# Reshaping a nanobody against an anti-sigma factor antagonist

The target is an anti-sigma factor antagonist from Spirochaetota, or possibly one domain of it. The site is mostly helical, mixing hydrophobic side chains with serines and acidic residues.

Target sequence: MDNINIAKDVRPGCVLLTVTGAVSSYTYGEFESRVHGALKENHVVLDLSGVTAMSSSGLGVLISAYDEGLKYQRRLCILNPSESVRRAIELTGFSEMFTVIKSLDELD

Starting nanobody: EVQLVESGGGLVKPGGSLRLSCAASGFTESIILQAWFRQAPGKEREFVSAIFRSGSTNYADSVKGRFTISRDNAKNSLYLQMNSLRAEDTAVYYCAALSPSPFLSPGEYGIVWGQGTLVTVSS

All structures and binding outcomes here are computed predictions, not measurements. Numbering runs sequentially along each chain, without an antibody scheme. Every replacement is made in the working design, the best nanobody so far.

## Trial 1

Our model estimates that I to L at position 32, S to R at 54 and I to R at 111 together greatly diminish binding. Originally, binder I32 meets target G60 and I63, S54 hydrogen-bonds to target D67, and I111 rests on target T92 and F94. No reliable pose emerges, though arginine plausibly suits that last, largely nonpolar patch poorly.

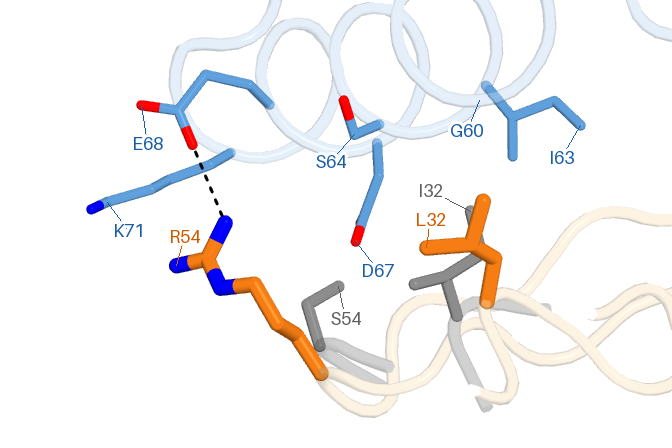
I to L at 32 and S to R at 54 (old gray, new orange), near target G60, I63 and D67 (blue). The close-ups each come from a single predicted structure, whose polar contacts are dashed; the text goes by what most predictions agree on, which may be fewer bonds.

## Trial 2

Against the working design, R to N at position 53 with S to H at 54 likely loses heavily on binding. The complex cannot be placed with confidence. Histidine may be unable to reproduce the small serine's hydrogen bonding to target D67.

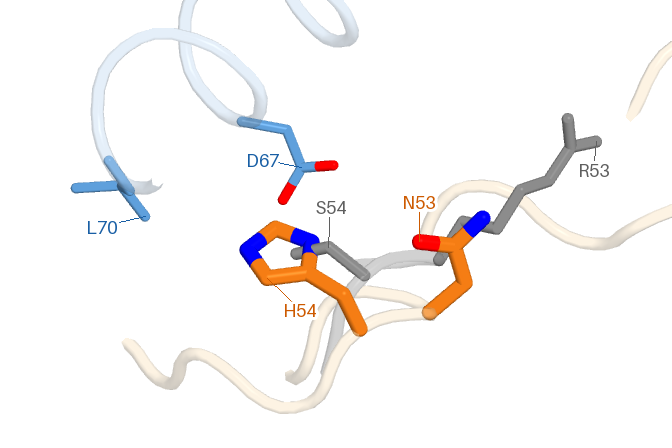
R to N at 53 and S to H at 54, near target D67 and L70.

## Trial 3

For R to T at position 53, predicted affinity declines. The arginine only grazes target D67 and the new pose is uncertain, so contacts do not explain the loss.

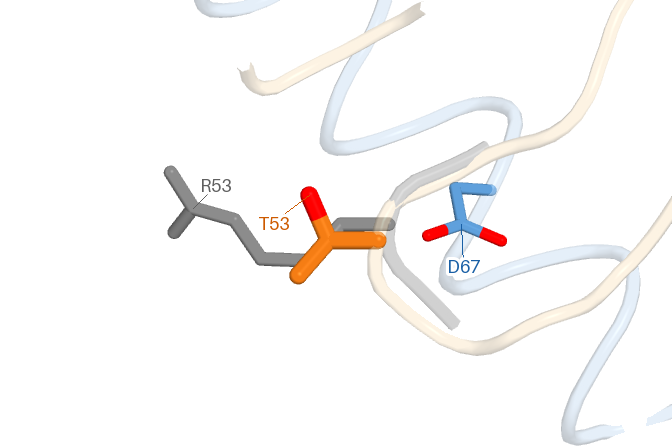
R to T at 53, near target D67.

## Trial 4

The model estimates that I to V at position 32 with F to Y at 52 sharply weakens binding. Binder F52 nestles among target I63, Y66, D67 and M97. An added hydroxyl might fit poorly there, but there is no dependable pose to check.

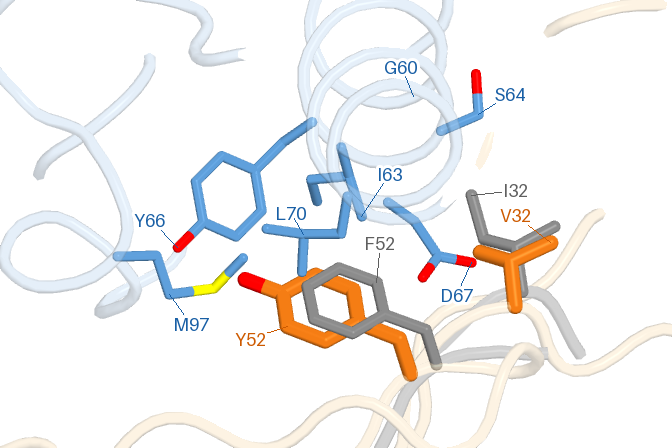
I to V at 32 and F to Y at 52, near target G60, I63 and Y66.

## Trial 5

Against the working design, I to L at position 32 likely wins on binding, and it is kept. This CDR1 residue still touches target G60 but leaves I63. Binder L33 also loses target M97, and binder E108 its hydrogen bond to target S56, so the contacts leave the gain unexplained.

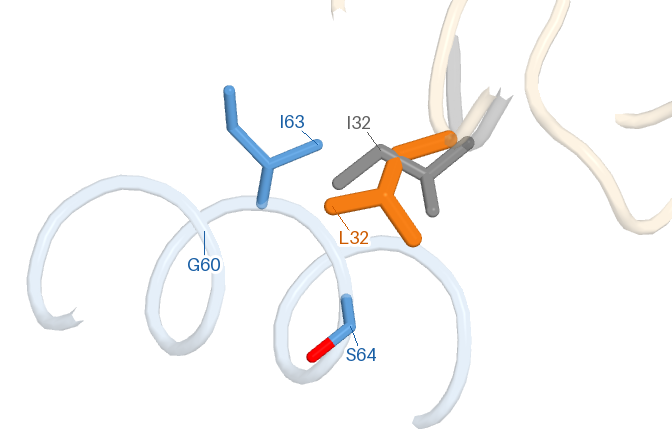
I to L at 32, near target G60, I63 and S64.

## Trial 6

With R to K at position 53, N to Y at 58 and L to F at 98, predicted affinity improves. All three carry forward.

In CDR3, leucine only brushes target I63, whereas phenylalanine covers target L59, G60, I63 and F94. In CDR2, tyrosine turns marginal contacts into packing against target M97 and a hydrogen bond to the target's E96 backbone. Binder K53 stays peripheral. The rings plausibly fill unused hydrophobic space, though no replacement is tested alone.

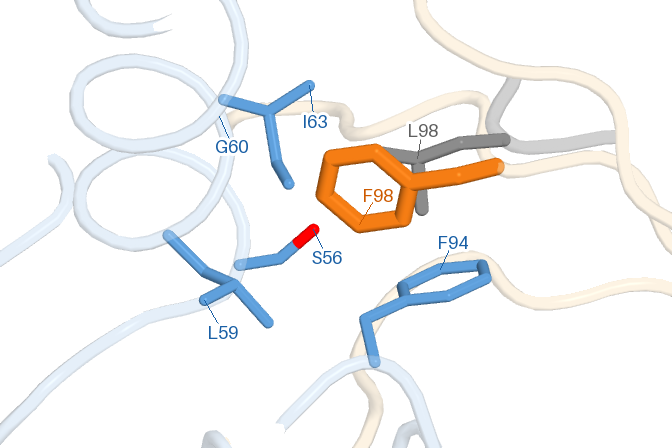
L to F at 98, near target L59, G60, I63 and F94.

## Trial 7

Our model estimates that S to N at position 56 with I to Q at 111 leaves binding about the same, and neither is kept. Where serine hardly reaches, asparagine hydrogen-bonds to target D67 and leans on L70. Glutamine trades packing against target T92 and F94 for a hydrogen bond to the target's L91 backbone. A gain and a loss may cancel.

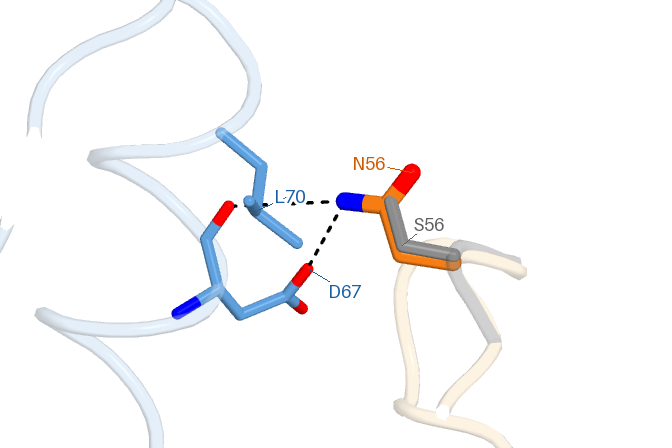
S to N at 56, near target D67 and L70.

## Trial 8

Combining F to I at position 52, S to D at 54 and Y to F at 58 likely loses badly on binding. No trustworthy pose results. Aspartate may repel target D67, while isoleucine removes a well-packed ring and phenylalanine lacks the hydroxyl that presumably bonds to target E96.

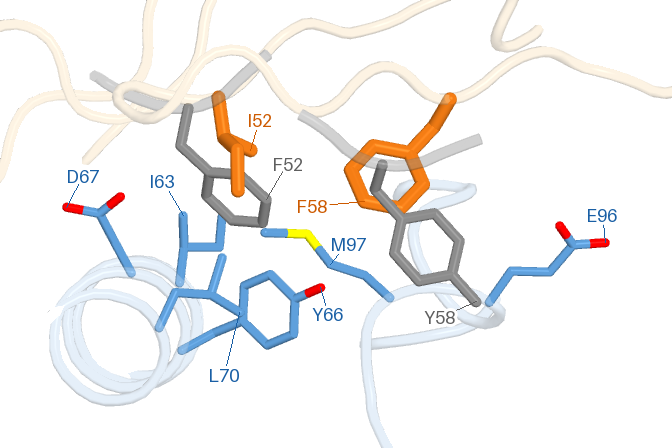
F to I at 52 and Y to F at 58, near target Y66, E96 and M97.

## Trial 9

For S to N at position 56 with L to G at 104, predicted affinity improves, and both join the working design. Asparagine again engages target D67 and L70. Leucine only skims target S56, and glycine makes no lasting contact, but its flexibility may let CDR3 resettle.

Binder P102 now meets target Y28, binder S105 hydrogen-bonds to target S56, and binder Y109 bonds to the target's M54 backbone. In exchange, the loop's backbone bonds to target S56 disappear.

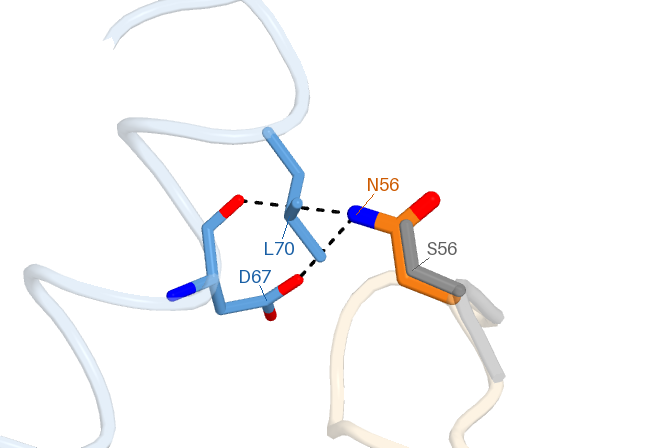
S to N at 56, beside target D67 and L70.

## Trial 10

The model estimates that F to W at position 52 with S to G at 101 diminishes binding. Tryptophan keeps phenylalanine's partners and adds a hydrogen bond to the target's I63 backbone, while position 101 stays marginal. The contacts offer no clear cause.

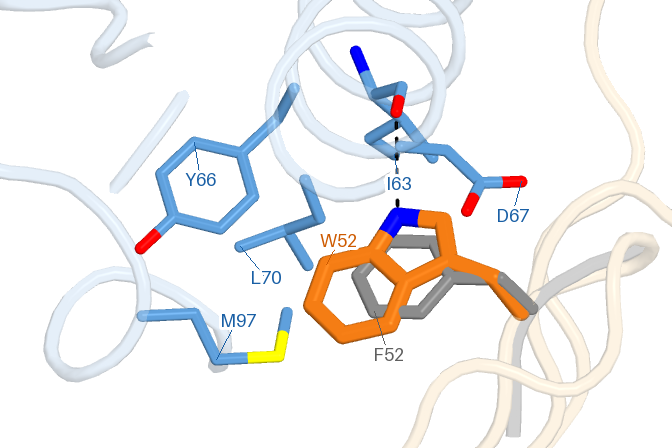
F to W at 52, near target I63, Y66, D67 and M97.

## Trial 11

Against the working design, A to D at position 50 with F to W at 98 likely loses by a wide margin on binding. Aspartate brings a charge near hydrophobic target F94 and M97, which is probably costly. Tryptophan exchanges target G60 for T92, and binder F47 and Y58 both lose target M97.

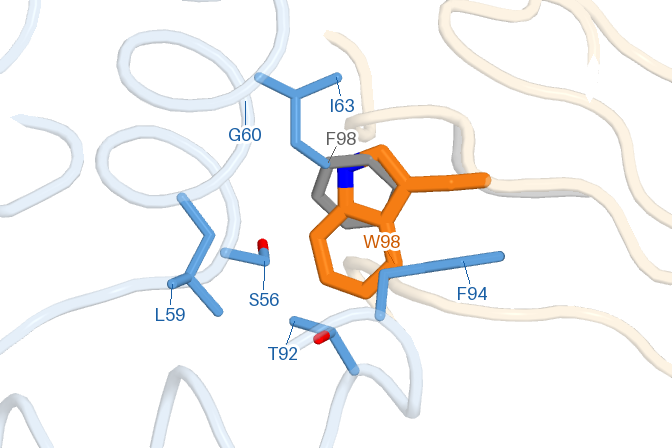
F to W at 98, near target L59, G60, T92 and F94.

## Trial 12

For I to V at position 111, predicted affinity is essentially unchanged, so isoleucine stays. Valine also lies against target T92 and F94, suggesting that a slightly smaller hydrophobic side chain suffices.

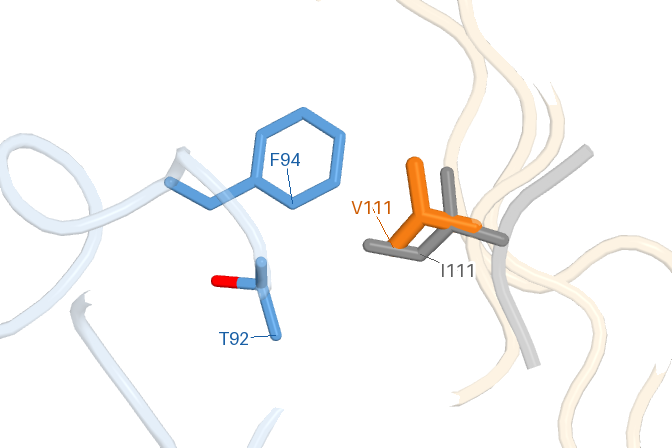
I to V at 111, near target T92 and F94.

## Trial 13

Our model estimates that F to L at position 52 weakens binding. Leucine retains target D67 and M97 but loses I63 and Y66. This lone replacement suggests that the broad, flat ring helps span the helical surface.

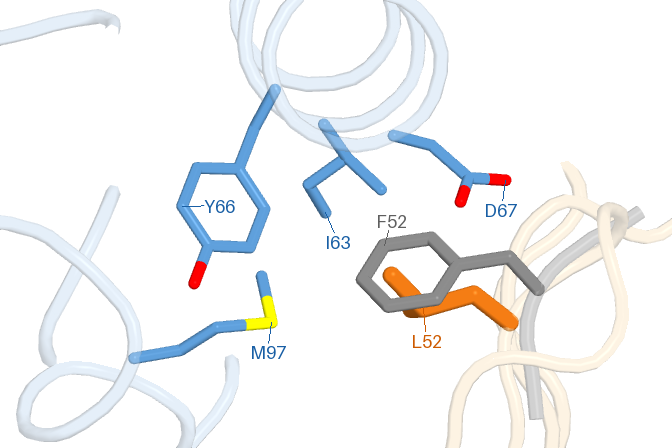
F to L at 52, near target I63, Y66, D67 and M97.

## Trial 14

Against the working design, Y to A at position 109 likely loses on binding. Tyrosine hydrogen-bonds to the target backbone at M54 and S55 and fits against target S55, S56, L59, A88, L91 and T92. Alanine reaches only L91. Binder P102 and S105 also lose contacts, so tyrosine may anchor CDR3.

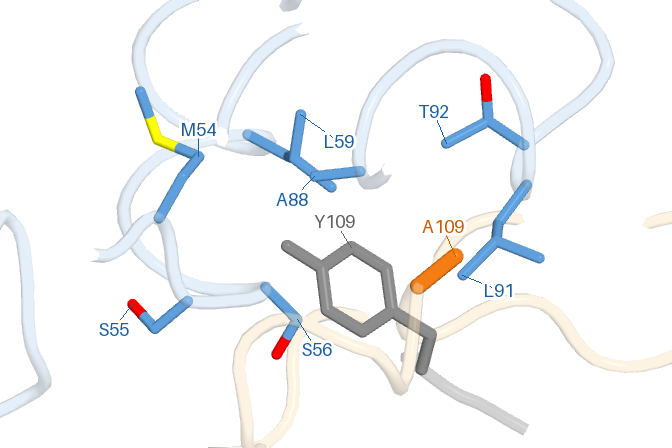
Y to A at 109, near target M54, S55, L59 and L91.

## Trial 15

With F to V at position 52, Y to L at 58 and F to L at 98, predicted affinity falls steeply. The smaller side chains retain only target D67, M97 and I63, respectively. New backbone bonds from CDR3 to target S56 and S57 apparently cannot offset the missing rings.

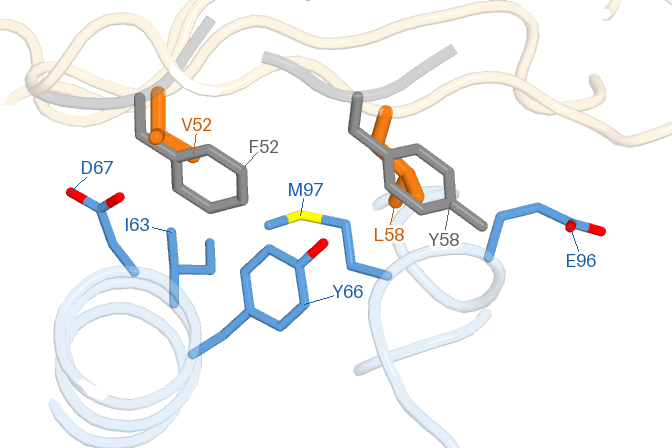
F to V at 52 and Y to L at 58, near target Y66, D67 and M97.

## Trial 16

The model estimates that S to E at position 54, P to Q at 100 and P to S at 102 greatly reduce binding. Glutamate keeps its backbone bond to target D67 but swaps serine's side-chain bond for probable charge repulsion. The prolines' contacts with target S56, S25 and Y28 vanish, and CDR3 may also lose rigidity.

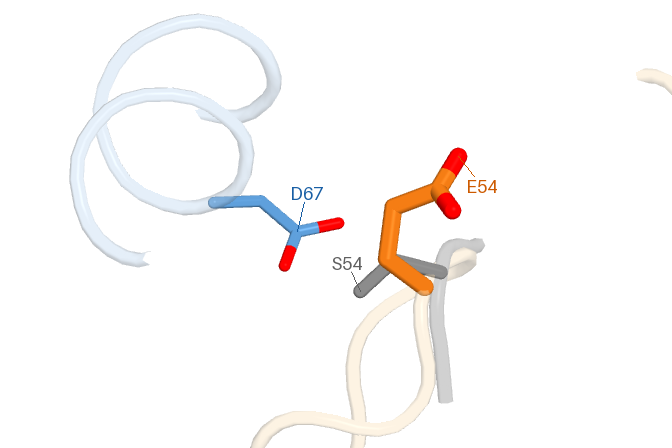
S to E at 54, near target D67.

## Trial 17

Combining L to K at position 32, S to R at 54 and F to I at 98 likely loses heavily on binding. Without a credible pose, explanations are tentative. Lysine brings charge toward target G60, arginine may crowd target D67 despite its complementary charge, and isoleucine may underfill the patch around target I63.

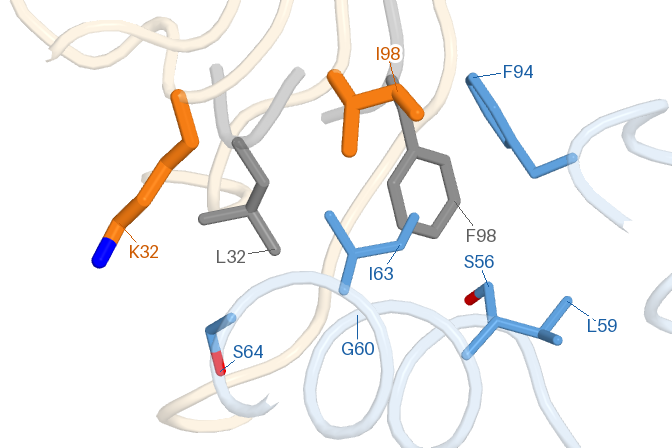
L to K at 32 and F to I at 98, near target G60, I63 and F94.

## Trial 18

For F to Y at position 98, S to D at 101 and Y to W at 109, predicted affinity declines. Binder Y98 gains a hydrogen bond to the target's S56 backbone but loses target L59 and G60. Tryptophan sits on target S56 and S57, abandoning tyrosine's hydrophobic partners, and position 101 loses its faint contact. Reduced nonpolar packing is a plausible cause.

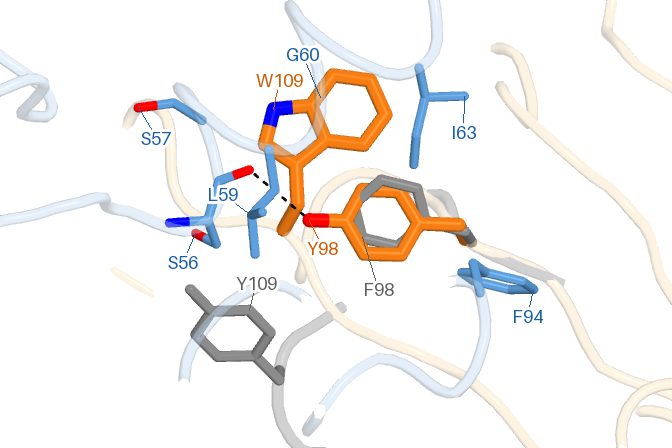
F to Y at 98 and Y to W at 109, near target S56, S57 and L59, with the old binder overlaid on the new pose.

## The final design and what the target wants

The best design comes from trial 9 and is predicted to bind far better than the start. It carries I to L at position 32, R to K at 53, S to N at 56, N to Y at 58, L to F at 98 and L to G at 104.

Final sequence: EVQLVESGGGLVKPGGSLRLSCAASGFTESILLQAWFRQAPGKEREFVSAIFKSGNTYYADSVKGRFTISRDNAKNSLYLQMNSLRAEDTAVYYCAAFSPSPFGSPGEYGIVWGQGTLVTVSS

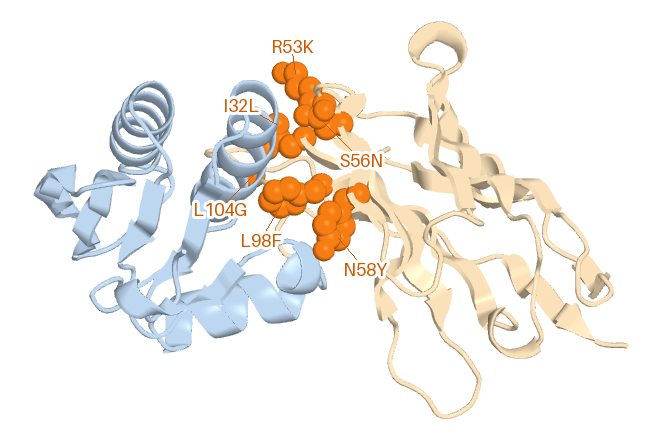
The final complex, with the target pale blue, the binder pale orange and replaced side chains as orange spheres.

The predictions favor well-fitted aromatic rings: binder F52 and F98 around target I63, Y58 against target M97, and Y109 between the target's M54 backbone and L91. Binder L33, F37 and F47 add hydrophobic cover over target F94 and M97. Leucine is preferred over isoleucine at binder position 32, while isoleucine or valine serves at 111.

Beside target D67, they favor small, neutral hydrogen bonders, binder S54 and N56. In CDR3, they favor keeping P100, P102 and G104, although these preferences all come from combined replacements.

The clearest things to avoid are shrinking binder F52 or Y109 and placing threonine at 53. Designs with tryptophan at 52, 98 or 109, a bulky or charged residue at 54, or a charge against the hydrophobic patch are also predicted to bind worse.